Side-chain replacements in a nanobody against a Pseudomonas DUF1652 protein

The target, a DUF1652 domain-containing protein from Pseudomonas (possibly just one domain of it): MPTRFEAARTLIESSFTPFDCKCTLERDSFSVRIYDATDDMTHLVVTGIPLFKLDTPSGAQQVVDEIRAELAMTRLSSAGALSSF

The starting nanobody (VHH): QVQLVESGGGLVQAGGSLRLSCAASGSISSNYAMGWYRQAPGKERELVAAIFSSGSTYYADSVKGRFTISRDNAKNTVYLQMNSLKPEDTAVYYCNFQETRRNVLVVGADGYWGKGTPVTVSS

Computed backbone of the complex, before any changes:
Amino acid sequence: MPTRFEAARTLIESSFTPFDCKCTLERDSFSVRIYDATDDMTHLVVTGIPLFKLDTPSGAQQVVDEIRAELAMTRLSSAGALSSF
Amino acid sequence: QVQLVESGGGLVQAGGSLRLSCAASGSISSNYAMGWYRQAPGKERELVAAIFSSGSTYYADSVKGRFTISRDNAKNTVYLQMNSLKPEDTAVYYCNFQETRRNVLVVGADGYWGKGTPVTVSS
């Protein structure tokens, strides 16, 4: 497992409270799963994110911002309070 | 509008294989996700695997390495190859189609559902 991704992965995985978030690495990309840990129910999946997004904090923050926008558009953001507007 | 027809379910012994099919017809947009969900008795429906119009795929951890989702573009059909089946895979399997933005699948969003195909894995 490449250690260069751990800080960026941690940033992404910690950015969606009260939802939980898991990043899964593939060969050329990664996916993000947003879910509710109390019942293990998936709310949103994004796939095919280029691995270079994990090379810098700004790339990782861009991923967070795009997923937050998707959550806001899906009304799932009302459960997350931060995006309920 | 989109219509979905599932097939391929049945009874199989543990360790066996099944291949599910989901044929889509109607107005197919350029950006979509097609997914397989399953619902076991007494449980909520859960996402199993998805394939996006881009070709990107997603698998739940419980099936990764055993199930493969694929697509035949000419037939607008998505397949779920289920290998090394376990009794825990017993469920009704549903196909879902949703229009989406760039490799995003939102569970519970509006979309089109098949009527389901039952799968039973005996020990």
């Amino acid at each position: 497992m490449p250690t260069r991704f751990e800080a960026a992965r941690t940033l992404i995985e910690s950015s969606f409270t009260p939802f939980d978030c898991k990043c899964t690495l593939e060969r050329d990309s990664f996916s993000v799963r947003i879910y509710d840990a109390t019942d293990d129910m998936t709310h949103l999946v994004v796939t095919g994110i280029p691995l270079f997004k994990l090379d810098t904090p700004s790339g990782a923050q861009q991923v967070v911002d795009e997923i937050r926008a998707e959550l806001a558009m899906t009304r799932l953001s009302s459960a997350g309070a931060l995006s309920s507007f | 509008q989109v219509q979905l027809v599932e097939s391929g379910g049945g009874l199989v012994q543990a360790g066996g294989s099944l291949r599910l099919s989901c044929a889509a017809s109607g107005s197919i947009s350029s950006n979509y996700a097609m997914g397989w969900y399953r619902q076991a008795p007494g449980k909520e429906r859960e996402l199993v695997a998805a394939i996006f119009s881009s070709g990107s795929t997603y698998y739940a951890d419980s099936v990764k390495g055993r199930f493969t989702i694929s697509r035949d573009n000419a037939k607008n059909t998505v397949y779920l190859q289920m290998n090394s089946l376990k009794p825990e895979d017993t469920a009704v399997y549903y196909c879902n189609f949703q229009e989406t933005r760039r490799n995003v699948l939102v569970v519970g969003a509006d979309g089109y559902w098949g009527k389901g195909t039952p799968v039973t894995v005996s020990s």

Numbering runs sequentially along each chain, not by an antibody scheme. All structures and binding effects here came from computation, and none was measured.

The site centered on a target strand running from Met41 to Val46, the loop residue Thr47 just after it, and a nearby helix carrying Glu70. The binder's CDR3 lay along the strand, with Asn103, Leu105 and Val107 making backbone hydrogen bonds to target Thr47, Val45 and His43, respectively. CDR2 met Val45 and Thr47, while framework residues reached target Met41 and Lys22. Each mutant was built on the current lead, initially the starting nanobody, and compared with it.

1. Val104Thr with Val106Ile, both in CDR3, versus the current lead: the predicted advantage went to the lead. Binder Val104 had rested against target Leu44, Val46 and Glu70, and threonine kept only the first two. Ile106 added target Leu44 to its existing contact with Thr74. Trading a methyl for a hydroxyl beside hydrophobic residues may have cost more than the longer isoleucine returned, but the two effects could not be separated.

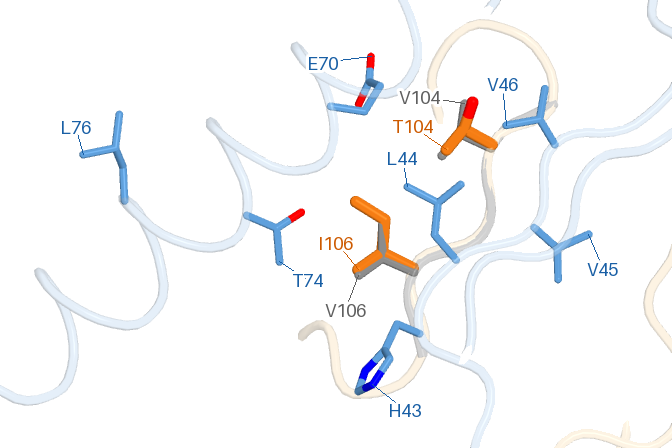
Val104Thr and Val106Ile near target Leu44, Val46, Glu70 and Thr74, with old side chains in gray, new ones in orange and target residues in blue. Here and below, any dashes link polar atoms that lie close in one sampled model; the text counts only contacts that most of the models share.

2. The binder bearing Val107Asn in CDR3 was predicted to stick far worse than the current lead. Valine had lain against target Thr42 and His43 while its backbone paired with His43. The mutant could not be placed reliably on the target. Valine favors an extended strand and asparagine much less so, which may have weakened this end of the pairing.

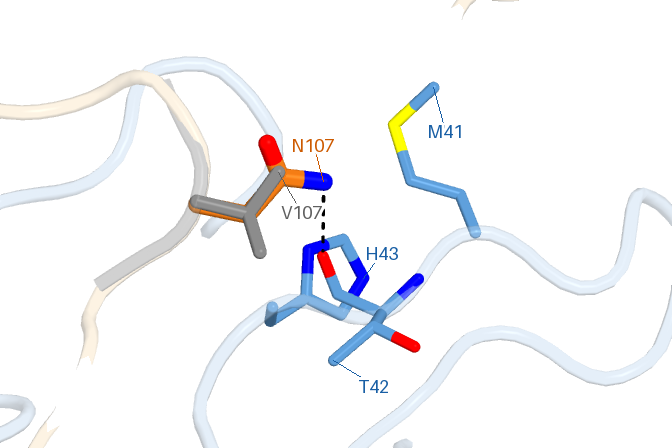
Val107Asn beside target Met41, Thr42 and His43.

3. The Asn103Leu mutant, also in CDR3, bound far worse in the model. Besides its backbone pairing, the asparagine had touched target Thr47 and made a further hydrogen bond to that residue's backbone. No dependable complex emerged with leucine. It is similar in size but has no polar side-chain atoms, so the amide was probably what mattered.

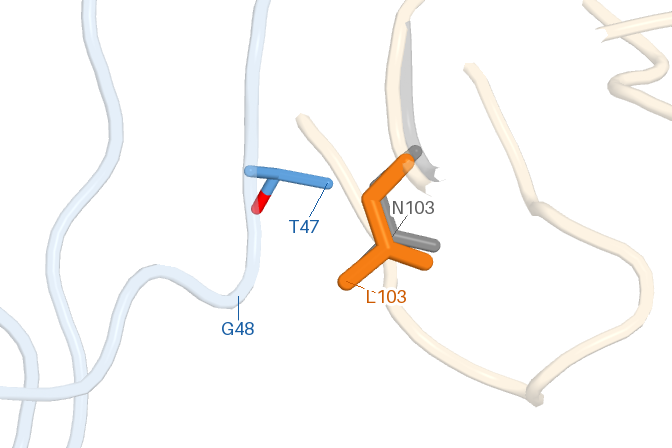
Asn103Leu beside target Thr47 and Gly48.

4. For Ser56Thr in CDR2 combined with Val106Ile, the predicted affinity declined. Thr56 preserved the serine's hydrogen bond to target Thr47, and Ile106 again reached Leu44 as well as Thr74. Neither position lost a contact, so the contacts did not explain the decline.

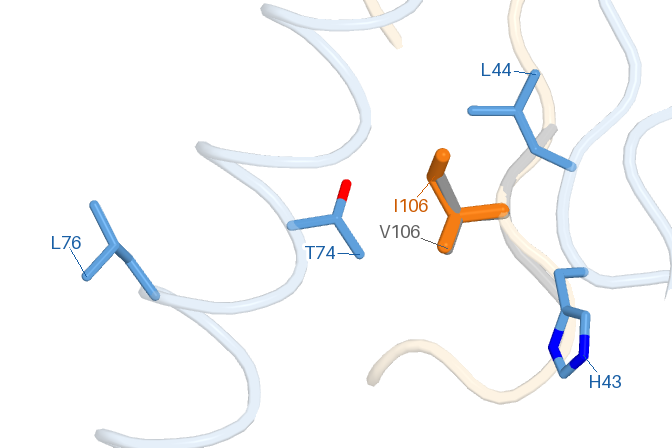
Val106Ile among target His43, Leu44, Thr74 and Leu76.

5. With Ser56Thr and Thr57Tyr together in CDR2, the complex was expected to be more stable. The hydrogen bond from binder position 56 to target Thr47 persisted, and Tyr57 only grazed Thr47, as the threonine had. Nothing new at the interface accounted for the gain. An effect on the shape of CDR2 was possible, though neither replacement could be credited alone. Both went into the current lead.

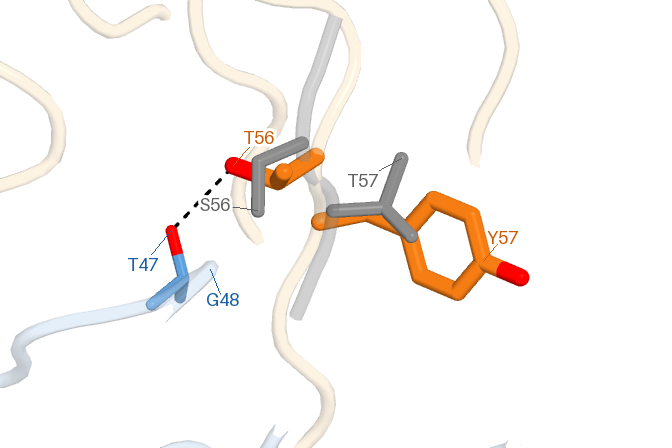
Ser56Thr and Thr57Tyr near target Thr47 and Gly48.

6. In simulations, the mutant with Phe52Leu in CDR2 and Val107Met in CDR3 bound far less favorably than the current lead. The binder's Phe52 had leaned on target Thr47, and Val107 on Thr42 and His43. The mutant's placement was too uncertain to read contacts from. Both new residues were hydrophobic, which suggested that shape mattered too: a flat ring was lost at one position and a compact, branched side chain at the other.

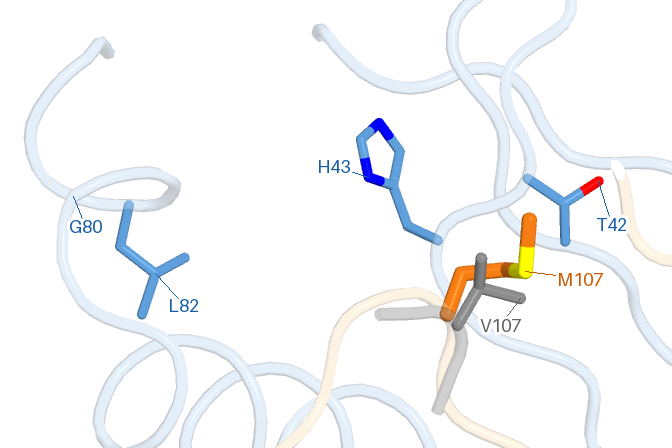
Val107Met with target Thr42, His43, Gly80 and Leu82.

7. Asn103His against the current lead: the prediction favored the lead by a wide margin. Histidine kept the backbone pairing with target Thr47 and still touched it, but the additional hydrogen bond to the Thr47 backbone disappeared. Together with the leucine result, this pointed to a need for asparagine's particular reach and geometry, which even another polar residue did not supply.

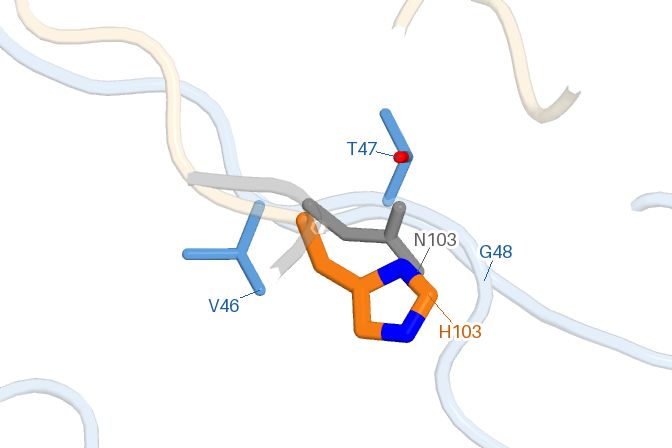
Asn103His beside target Val46, Thr47 and Gly48.

8. A binder carrying Tyr58Ala in CDR2 and Val104His in CDR3 was predicted to hold the target far more weakly than the current lead. Tyr58 had covered target Arg33 and Val45, while Val104 sat against Leu44, Val46 and Glu70. The model found no convincing arrangement for the mutant. Alanine removed a broad aromatic surface and histidine put a polar ring in a largely hydrophobic spot, so either could have been responsible.

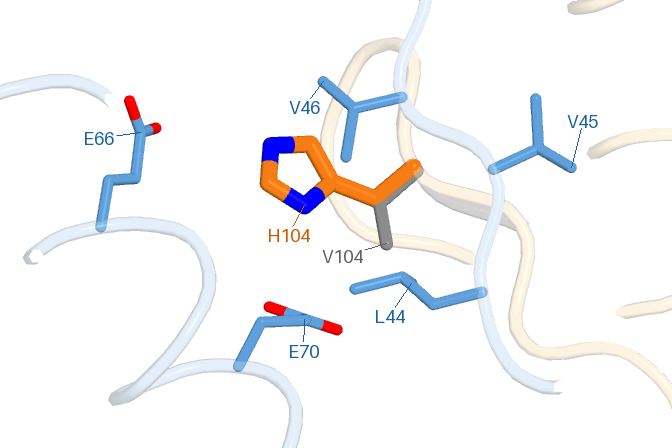
Val104His near target Leu44, Val46, Glu66 and Glu70.

9. The Gly111Ser mutant, changed late in CDR3, was computed to bind better. Neither glycine nor serine made lasting contact with the target, so any benefit was presumably indirect. Serine allows fewer backbone conformations and may have helped hold the loop in its binding shape. Ser111 joined Thr56 and Tyr57 in the current lead.

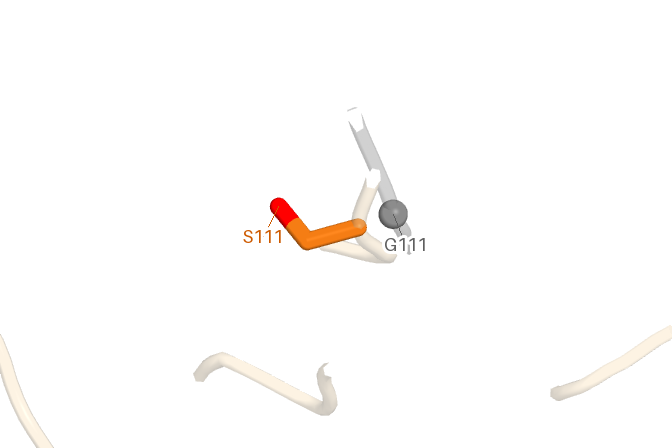
Gly111Ser, with no target residue close enough to be drawn.

10. For Phe52Tyr in CDR2 with Leu105Met in CDR3, the predicted affinity fell steeply. Binder Phe52 had contacted target Thr47, and Leu105 had paired with Val45 through its backbone. These replacements were conservative, yet they left no trustworthy bound structure. The added hydroxyl may not have fitted, or the more flexible methionine may have supported the CDR3 strand less well.

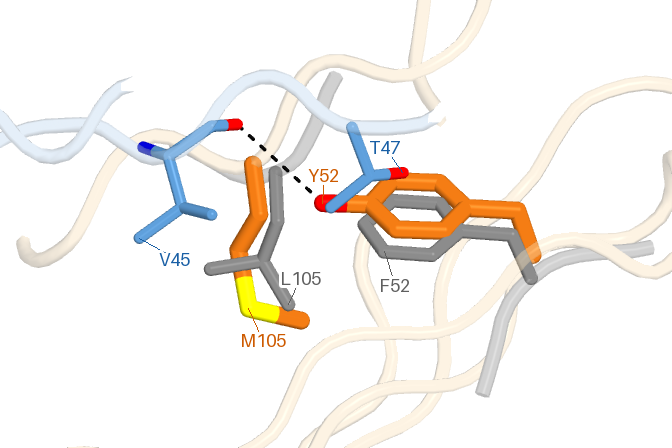
Leu105Met and Phe52Tyr near target Val45 and Thr47.

11. Given Tyr57Lys in CDR2 and Arg101Thr in CDR3, the complex was expected to be less stable. Position 57 remained at the fringe of target Thr47. Arg101 had lain against target Glu70 and formed a salt bridge with it, whereas the short, neutral threonine made no consistent contact. Losing that charge pair was the likeliest cause, although losing Tyr57 may have contributed.

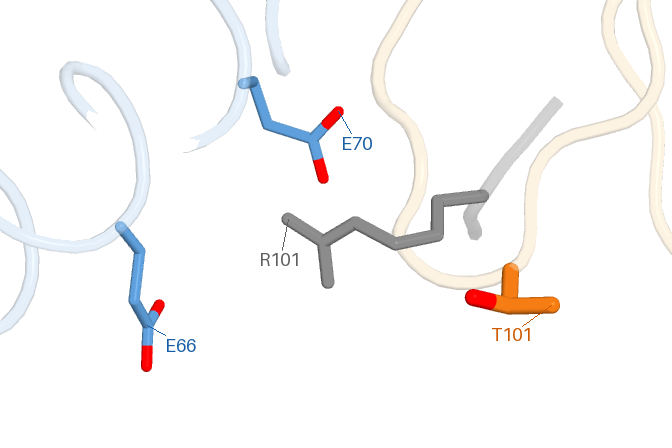
Arg101Thr near target Glu66 and Glu70.

12. In the modelled complex, Phe52His with Leu105Asp bound much less favorably than the current lead. The earlier contacts with target Thr47 and Val45 could not be followed, because the mutant had no reliable docking position. Both replacements made hydrophobic positions polar. Aspartate is also a poor strand former, an unpromising choice where the backbone had to pair with the target.

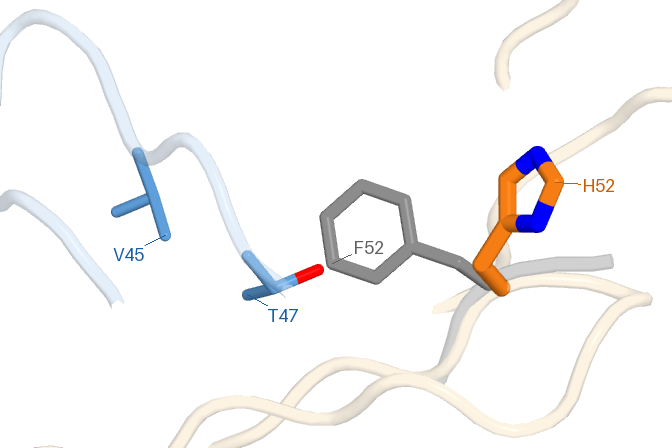
Phe52His near target Val45 and Thr47, with the mutant laid onto the earlier design's pose.

13. Arg101Gln plus Leu105Phe versus the current lead: the lead had a large predicted advantage. Glutamine lacked the charge for the salt bridge to target Glu70, and phenylalanine added bulk at the position paired with Val45. Again the binding geometry was unresolved. Every mutant at binder position 105 had fared badly, but each had carried a second replacement, so the case for leucine was circumstantial.

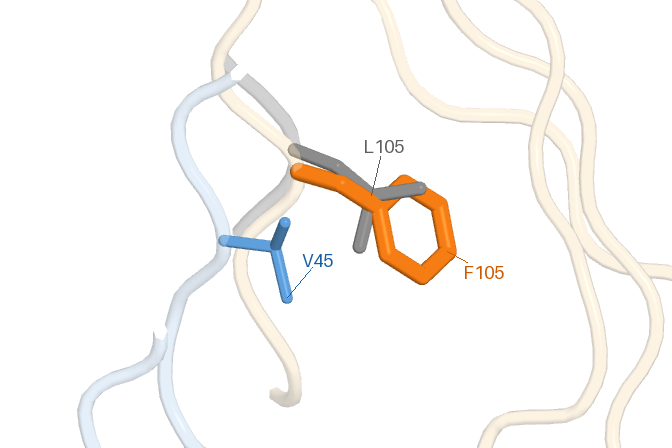
Leu105Phe beside target Val45.

14. The binder with Val104Phe and Val107Asn was predicted to stick worse than the current lead. Phe104 kept target Leu44, Val46 and Glu70 and extended to Glu66 and Ile67, while binder Arg102 gained a salt bridge to Glu66. Asn107 retained the backbone bond and contact with target His43 but lost Thr42. Asparagine could therefore pair here, at least in this setting. The drop was milder than for Val107Asn alone, so the ring may have compensated in part, but the lead had also changed in between.

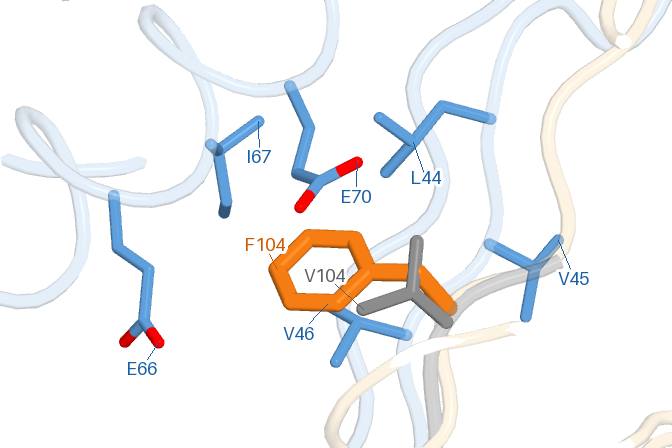
Val104Phe among target Leu44, Val46, Glu66, Ile67 and Glu70.

15. The Val104Thr and Val106Ile pair, now made alongside Thr56, Tyr57 and Ser111, was computed to bind better. This time Thr104 held all of the valine's partners, target Leu44, Val46 and Glu70. Ile106 kept Leu44 and Thr74 and added Glu70 and Leu71 on the helix. Binder Arg102 came against target Glu66, and Asn103 exchanged a packing contact with Thr47 for another hydrogen bond. The same pair had lost in mutant 1, so the intervening replacements may have seated CDR3 differently, letting isoleucine fill the space between strand and helix. Both were kept in the current lead.

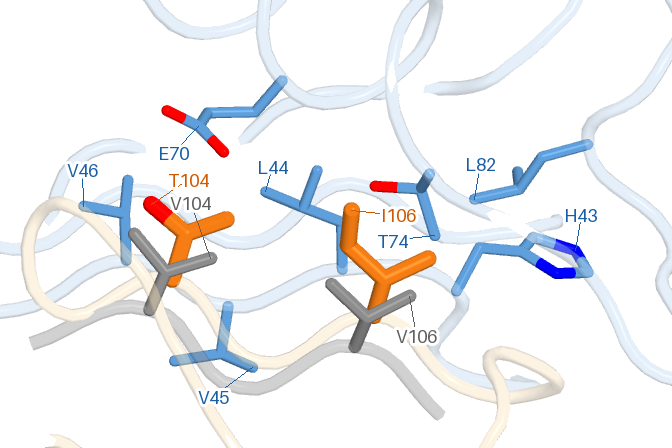
Val106Ile and Val104Thr near target Leu44, Val46, Glu70 and Thr74.

16. For Thr104Trp, the predicted affinity dropped sharply. Tryptophan reached target Glu66 and Ile67 in addition to Leu44, Val46 and Glu70, but its neighbors paid for it. Binder Arg102 lost its Glu66 contact and a salt bridge to Glu70, and Asn103 reverted from the new Thr47 hydrogen bond to simple packing. The large ring probably displaced the loop, sacrificing polar interactions for extra surface.

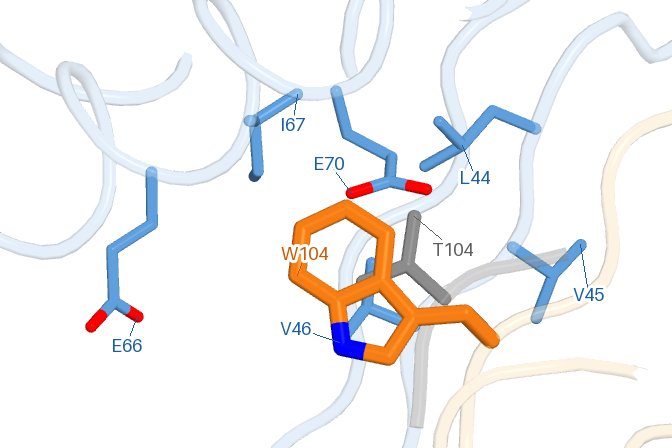
Thr104Trp among target Leu44, Val46, Glu66, Ile67 and Glu70.

The best design overall was mutant 15, carrying Ser56Thr, Thr57Tyr, Val104Thr, Val106Ile and Gly111Ser. It was predicted to bind far better than the start, and its interface was modelled with confidence.

Its sequence: QVQLVESGGGLVQAGGSLRLSCAASGSISSNYAMGWYRQAPGKERELVAAIFSSGTYYYADSVKGRFTISRDNAKNTVYLQMNSLKPEDTAVYYCNFQETRRNTLIVGADSYWGKGTPVTVSS

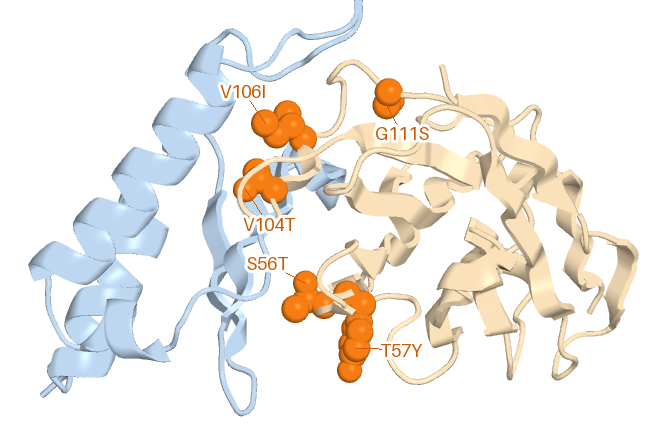
The whole final complex, with the target in pale blue, the binder in pale orange and side chains that differ from the start as orange spheres.

Above all, the predictions favored a CDR3 whose backbone paired with target His43, Val45 and Thr47. Along that stretch, the binder did best with asparagine at 103 and valine at 107, and probably needed leucine at 105. Compact, beta-branched residues suited the space between strand and helix: Thr104 against target Leu44 and Val46, and Ile106 against Leu44, Leu71 and Thr74, although this pair helped only once Thr56, Tyr57 and Ser111 were present. Binder Arg101 and Arg102 supplied positive charge for target Glu70.

Around that core, the favored design kept aromatic Phe52 and hydroxyl-bearing Thr56 at target Thr47, and Tyr58 over Arg33 and Val45. Binder Asp61 paired with target Lys22, Glu44 and Glu46 touched Met41, and the backbones of Gly108 and Asp110 bonded to target Ser77 and Arg75. The predictions argued against large rings at binder position 104 and against replacing Asn103 or Val107. Less directly, since these were only changed in pairs, they discouraged altering Phe52, Tyr58 or Leu105 or removing the charge at 101.